Editing a nanobody against SixA

The target was the phosphohistidine phosphatase SixA from Pseudomonadota: MILTIWRHGQAGWAASDRRRELTDRGTDDIGFACPQFHAACEARQLPPPDLILHSPWLRTTQTAGILASAFTHAQLRSHPALQPGSRPPQVDILLESLLSGQDCPRHLLLVSHQPLVSQLVERYLGEPGQVPVLSPGALATLELEAVGPGVGRLLFWAMPPEYETSI

The starting nanobody, numbered sequentially along its chain, was: QVQLQESGGGLVQAGGSLRLSCAASGSTISISLVTWYRQAPGKQREWVATMTPNGGTNYASSVEGRFTLSRDNAKNTVYLQMNSLKPEDTAVYYCNLWHRGVKYWGQGTQVTVSS

Computed backbone of the complex, before any changes:
């Protein structure tokens, strides 16, 4: 399974954290990321995302919505395991249920928050330092054949503004 | 070429209702992220409501319970039903659409709520 972990774009301030929306820069970063991410997947012969899961918070919903408008064959759903305060074991349960089900995606894209996004990258790679701490709008794409610490392989990571791929 | 046309704005008394329409051409609204924003004179643009490609809806706290998004795929149109309108809802309402990773804006429709 290909797994992409994506931090929501730059978000503004709001009295309620749940209702903080993306800034214009945040939306433009994600819009620019769409063709760059598509090209990065094509260059590596990776399938496009076919399932996009996102935190139900506004900023992650907006980020996932922009991505889904570009990857139109992907299903789009929210999931509580991706919300602020969630921890890596809750995401393990989610991934295990997908791998054991009839609807295992070829390329799963997760849209979530710090610290969870960087914790997941480090967990599945098994060591820190392969990917920088994910800035707003940044992503890492992994190959994951099982769920557990250190069982994944880094394919690339990218961040705004250029979204050039790195290993 | 994607184009957006907002309609349904106008003058209404407080407590009244309006339905705004965002009709798209050159796109498929059912695979798009559609957002309503509003801007009152001298204020920053404010997010109002968002419909995701899967039909999910989210609302600003200032309009939740009064405004409702809906979509008619056959007409390629998203609607914003605005009930229990207040003078503070007075603004130009803009439709924003993300279609295939590209952003589009309508020209806006004026909503004026008199006391």
């Amino acid at each position: 399974m290909i797994l992409t972990i994506w931090r929501h774009g730059q978000a503004g301030w709001a009295a309620s954290d749940r209702r903080r929306e993306l800034t214009d820069r945040g939306t433009d970063d994600i819009g620019f990321a769409c063709p760059q991410f598509h090209a990065a997947c094509e260059a590596r012969q990776l399938p496009p995302p076919d399932l996009i899961l996102h935190s139900p918070w506004l900023r992650t919903t907006q980020t996932a919505g922009i991505l889904a408008s570009a990857f139109t064959h992907a299903q789009l759903r929210s999931h509580p395991a991706l919300q602020p305060g969630s921890r890596p074991p809750q995401v393990d349960i989610l991934l295990e249920s997908l791998l054991s089900g009839q609807d295992c995606p070829r390329h799963l894209l997760l849209v979530s928050h710090q610290p969870l996004v960087s914790q997941l990258v480090e967990r599945y790679l098994g060591e820190p330092g392969q990917v920088p701490v994910l800035s707003p709008g940044a992503l890492a794409t992994l190959e994951l054949e099982a769920v557990g610490p250190g069982v994944g392989r880094l394919l690339f990571w990218a961040m705004p503004p250029e979204y050039e791929t790195s290993i | 070429q994607v184009q957006l046309q907002e309609s349904g704005g106008g003058l209404v008394q407080a407590g009244g209702s309006l339905r705004l329409s965002c009709a798209a051409s050159g796109s498929t609204i059912s695979i798009s992220l559609v957002t309503w924003y509003r801007q009152a004179p001298g204020k920053q643009r404010e997010w109002v409501a968002t419909m995701t490609p899967n039909g999910g809806t989210n609302y600003a706290s200032s309009v939740e319970g009064r405004f409702t998004l809906s979509r008619d795929n056959a007409k390629n149109t998203v609607y914003l039903q605005m009930n229990s309108l207040k003078p503070e809802d007075t603004a130009v309402y803009y439709c924003n659409l993300w279609h295939r990773g590209v952003k589009y804006w309508g020209q806006g429709t004026q909503v004026t709520v008199s006391s």

All structures and binding effects here, however plausible, were computed predictions rather than measurements.

1. The first candidate, Ile31Leu, was expected to strengthen the complex. In the nanobody's CDR1, both side chains rested against Thr72 in a target loop. Leucine branches farther from the backbone and may have fitted more comfortably, though the contacts showed no difference. This became the incumbent, the design to beat.

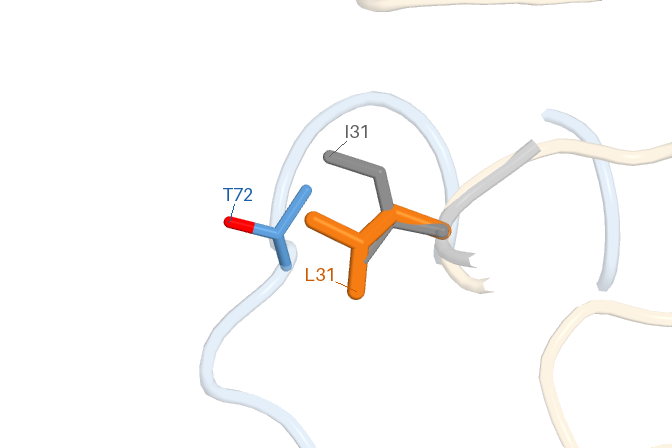
Ile31Leu beside target Thr72, with the old side chain gray, the new one orange and target residues blue. Here and below, any dashes link polar atoms that lie close in one sampled model; the text goes by what most predictions agree on, which may be fewer bonds.

2. According to the structural model, Leu33Ala/Pro53Leu greatly decreased binding. Leu33 in CDR1 had lain against the target's helical Gln62 and Gly65, and Pro53 in CDR2 against its strand residue Leu76. The nanobody now sat differently, with Ala33 grazing target Ala146 and Leu53 meeting Glu145. Either the lost bulk or the loss of proline's rigidity could have been responsible.

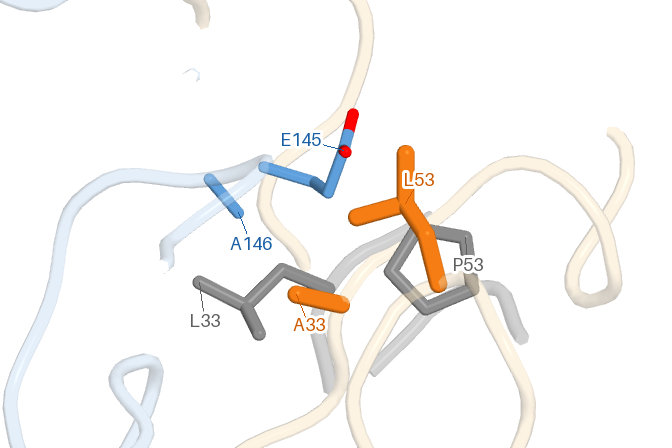
Leu33Ala/Pro53Leu with target Glu145 and Ala146, the old binder overlaid on the candidate's pose.

3. Checked in silico, Leu33Asn/Arg100Lys looked like a major downgrade. No reliable placement emerged, so new contacts could not be read. Arg100 in CDR3 had bonded to target Ser69 backbone to backbone, which lysine could also do. That made polar asparagine, replacing leucine against Gln62 and Gly65, the likelier culprit, though it was not tested alone.

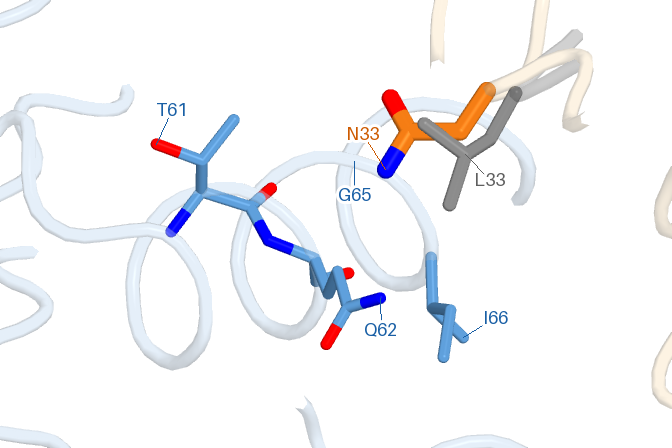
Leu33Asn overlaid on the earlier pose, with target Thr61, Gln62, Gly65 and Ile66.

4. For Lys103Thr, predicted affinity was far lower than the incumbent's. Lys103 in CDR3 had formed a salt bridge with Asp28 on a target helix. Short, uncharged threonine found no stable partner, and the pose changed. This single edit suggested that the charge pair helped hold the nanobody in place.

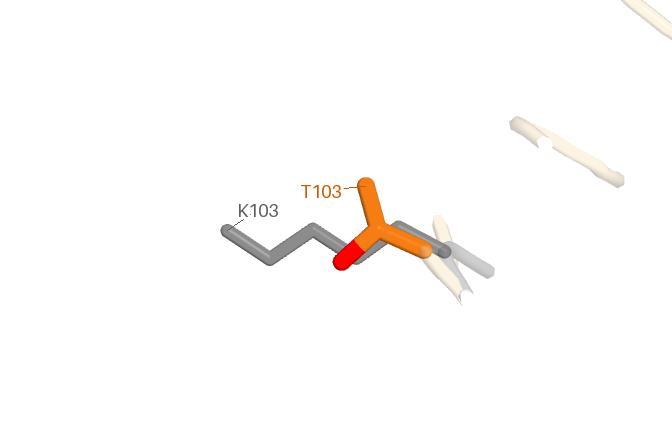
Lys103Thr, the old binder overlaid on the candidate's pose, with no target residue near enough to draw.

5. For Asn54Met, we expected much weaker binding than the incumbent's. Asn54 in CDR2 had nestled against target Leu76 and hydrogen-bonded to its backbone. Methionine lacks the amide for that bond, and it ended up against target Glu145 in another pose. The strand apparently called for a compact polar partner.

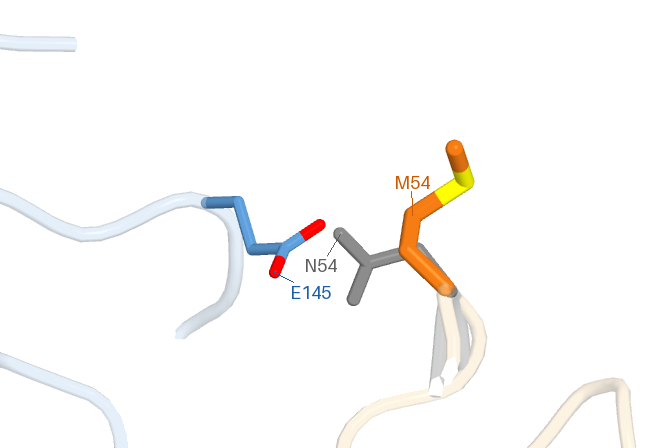
Asn54Met with target Glu145, the old binder overlaid on the candidate's pose.

6. His99Tyr/Arg100Gly was expected to strengthen the complex. In CDR3, tyrosine only brushed target Ser69, as histidine had, while glycine kept arginine's backbone bond to that residue. Elsewhere, framework Tyr37 gained a hydrogen bond to target Glu21. The loop may have settled more favorably, but neither edit could claim the credit alone. Both joined Leu31 in the new incumbent.

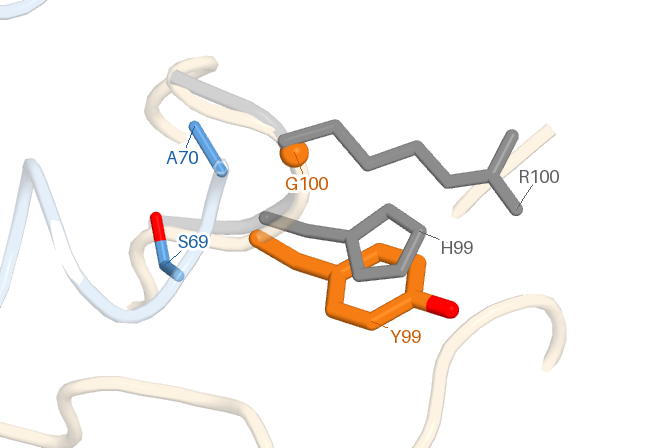
His99Tyr/Arg100Gly with target Ser69 and Ala70.

7. In the model, Leu31Ile/Tyr99Phe sharply decreased binding. Residue 31 still leaned on target Thr72, and residue 99 still skimmed Ser69, so the contacts did not explain the drop. Isoleucine had already fared worse than leucine at 31, and removing tyrosine's hydroxyl may have added to the cost.

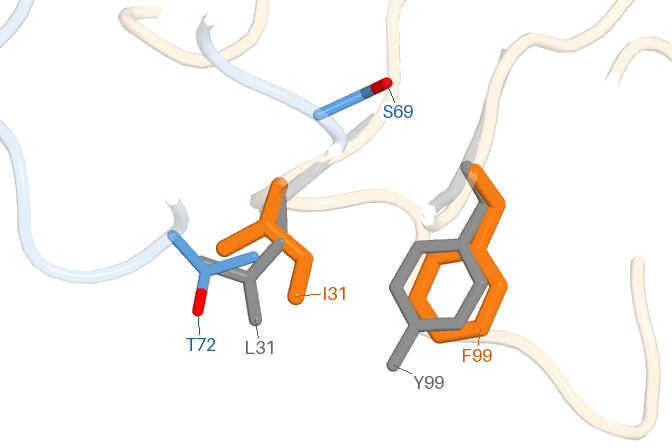
Leu31Ile/Tyr99Phe with target Ser69 and Thr72.

8. Gly101Tyr looked like a downgrade in silico. The backbone of CDR3's Gly101 had hydrogen-bonded to target Ser69. Tyrosine instead lay against target Cys34, Pro35 and Ala70 and bonded to His38. The nanobody's Trp98 gained a backbone bond to Ser69, its Leu33 traded Gln62 for Ile66, and its Tyr37 lost Glu21. The added contacts apparently did not repay the rearrangement.

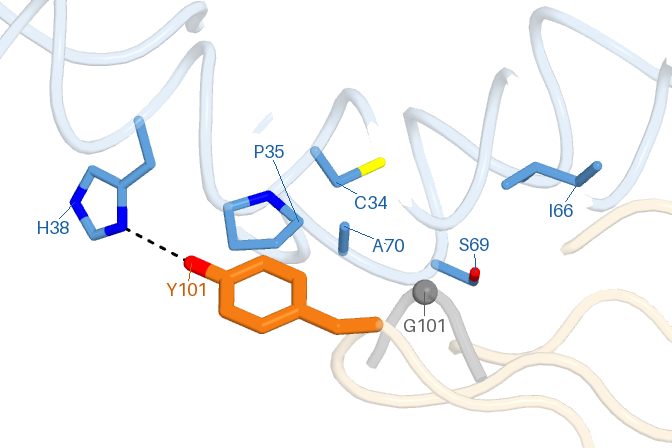
Gly101Tyr with target Cys34, Pro35, His38, Ile66, Ser69 and Ala70.

9. For Asn54Asp/Tyr99Phe, predicted affinity was lower than the incumbent's. Aspartate stayed against target Leu76 but lost the backbone hydrogen bond, plausibly because it lacks asparagine's donor group. Phe99, like tyrosine, hardly reached target Ser69. The lost bond offered an explanation, although the two edits were not separated.

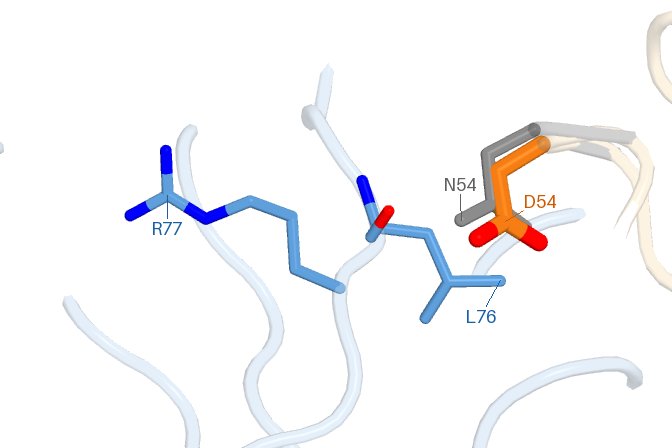
Asn54Asp with target Leu76 and Arg77.

10. With Tyr99Leu, we expected far weaker binding. Either residue made only glancing contact with target Ser69, yet the effects spread: the nanobody's Leu33 lost Gln62, Pro53 lost Leu76, and Gly101 lost its bond to Ser69. Tyrosine therefore seemed to matter indirectly, perhaps by supporting the shape of CDR3.

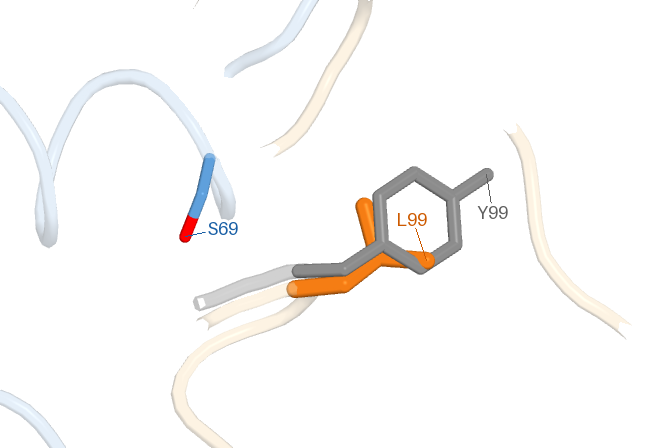
Tyr99Leu with target Ser69.

11. Leu31Asp/Tyr59Ala was expected to weaken the complex severely, and the model could not place it with confidence. Leu31 had sat against target Thr72, while Tyr59 in CDR2 had only grazed Arg19. A charge at a nonpolar contact could have been costly, as could removing a ring that might support the nanobody's fold.

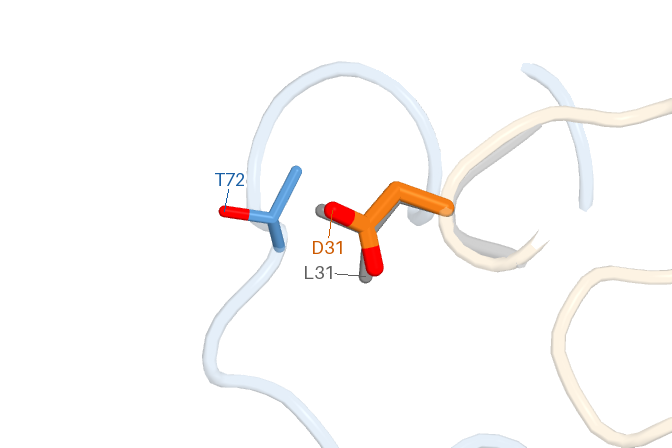
Leu31Asp overlaid on the earlier pose, with target Thr72.

12. According to the model, Leu31Ile/Gly100Arg decreased binding. Both edits restored starting residues, and both the contact with target Thr72 and the backbone bond to Ser69 survived. The contacts gave no reason for the decline, and isoleucine's earlier disadvantage left arginine's share uncertain.

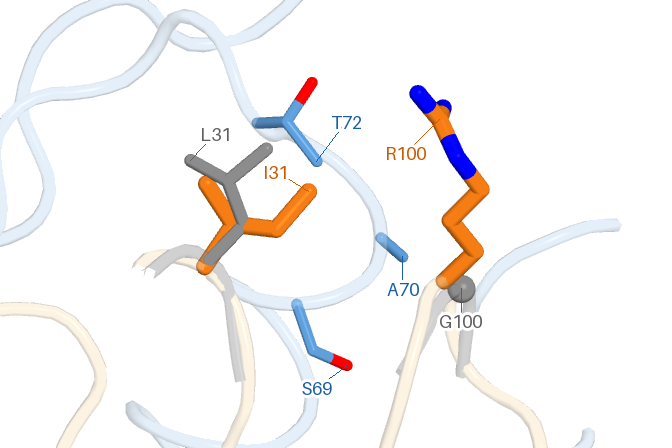
Leu31Ile/Gly100Arg with target Ser69, Ala70 and Thr72.

13. Checked computationally, Trp98Glu/Gly101Leu looked like a steep downgrade. Trp98 in CDR3 had spanned the target's helical Thr27, Gly31 and Ile66, and Gly101 had bonded to Ser69. In a different pose, Glu98 just reached target Val147 and Leu101 met Ile93. Glutamate probably suited tryptophan's site poorly, being charged and close to acidic Asp28, but bulk at 101 may also have hurt.

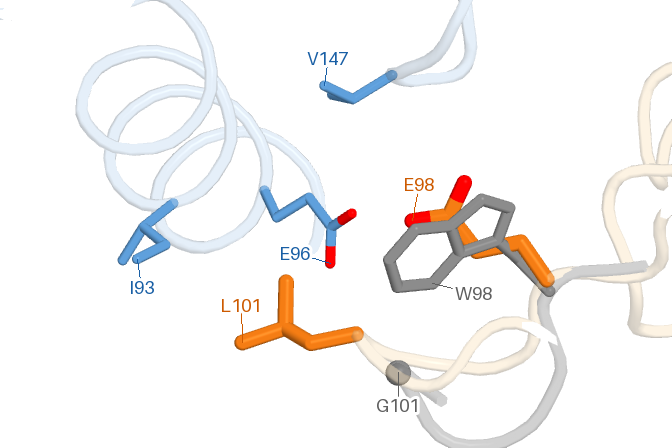
Trp98Glu/Gly101Leu with target Ile93, Glu96 and Val147, the old binder overlaid on the candidate's pose.

14. For Leu31Phe/Pro53Ile, predicted affinity was far lower, and no dependable pose emerged. The original residues had rested on target Thr72 and Leu76, respectively. Both replacements were hydrophobic but larger, so crowding or a reshaped CDR2 might have been the cause.

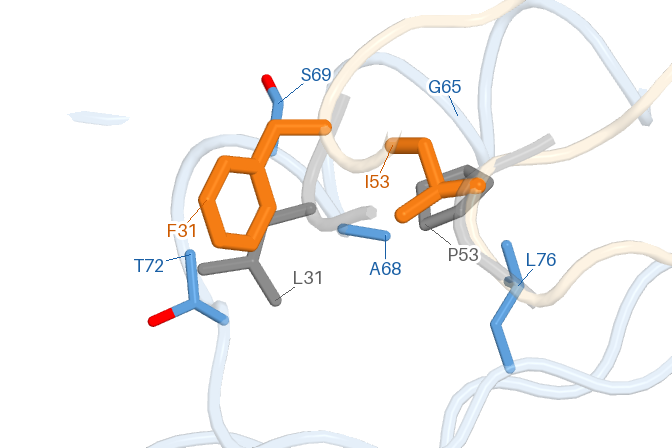
Leu31Phe/Pro53Ile with target Gly65, Ala68, Ser69, Thr72 and Leu76.

15. For Pro53Ala/Trp98Leu, we expected much weaker binding, and the placement was again uncertain. Alanine gave up the proline ring that had met target Leu76, while leucine offered less surface than tryptophan for Thr27, Gly31 and Ile66. Remaining nonpolar was apparently not enough, though either edit could have dominated.

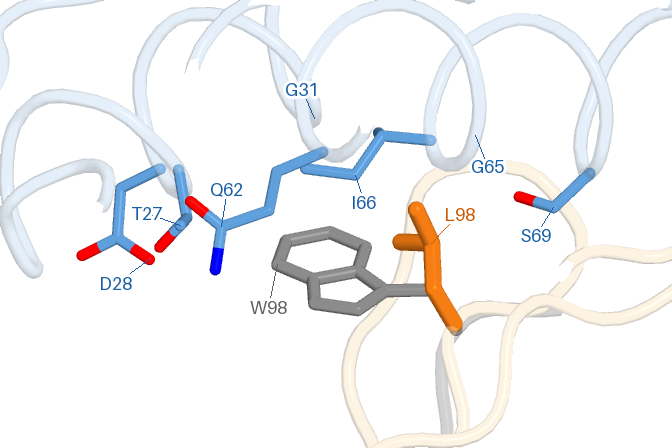
Trp98Leu overlaid on the earlier pose, with target Thr27, Asp28, Gly31, Gln62, Gly65, Ile66 and Ser69.

16. Gly100Thr/Lys103Ile was expected to weaken the complex greatly. The pose shifted, the backbone bond to target Ser69 and the salt bridge to Asp28 disappeared, and neither new residue held a lasting contact. Losing Lys103 alone had produced a similar result, so threonine's role remained unclear.

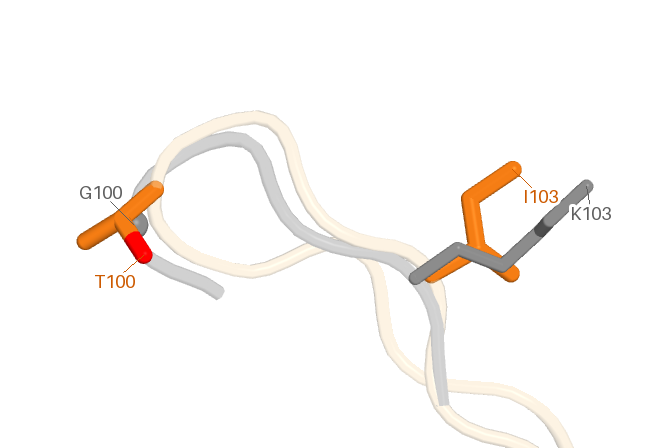
Gly100Thr/Lys103Ile, the old binder overlaid on the candidate's pose, with no target residue near enough to draw.

The best design overall was candidate 6, carrying Ile31Leu/His99Tyr/Arg100Gly. It had a confidently modelled interface and was predicted to bind far better than the start.

Its sequence was: QVQLQESGGGLVQAGGSLRLSCAASGSTISLSLVTWYRQAPGKQREWVATMTPNGGTNYASSVEGRFTLSRDNAKNTVYLQMNSLKPEDTAVYYCNLWYGGVKYWGQGTQVTVSS

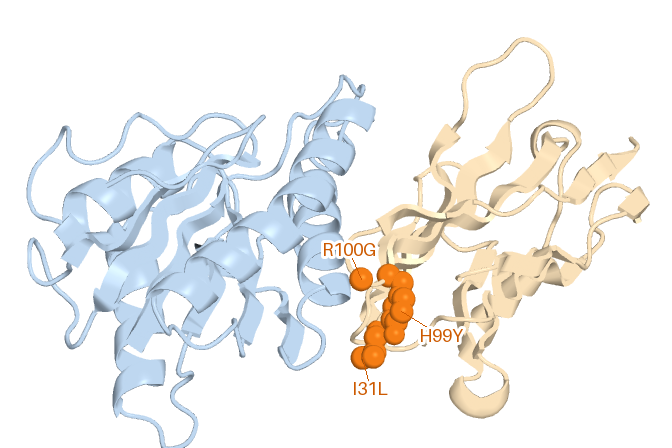
The final complex, with the target pale blue, the nanobody pale orange and side chains differing from the start as orange spheres.

So what did SixA want from a binder? The predictions favored shape-matched nonpolar side chains: Trp98 across the target's Thr27, Gly31 and Ile66, Leu33 on Gln62 and Gly65, Pro53 on Leu76, and Leu31 on Thr72. Of these, only position 31 was edited alone, and leucine beat isoleucine.

They also favored specific polar partners, most clearly positively charged Lys103 for target Asp28 and the Asn54 amide for the backbone of Leu76. In CDR3, the preferred arrangement was tyrosine at 99 followed by glycines at 100 and 101, whose backbones bonded to target Ser69. The framework, never edited, supplied salt bridges from Arg45 to target Asp24 and from Glu64 to Arg19, along with Trp47 against Leu58 and the Tyr37 bond to Glu21.

The predictions argued against removing the charge at 103, replacing the amide at 54, adding bulk at 101, or putting polar or differently sized residues at the packing positions. They also warned against treating a residue as dispensable because, like Tyr99, it scarcely met the target.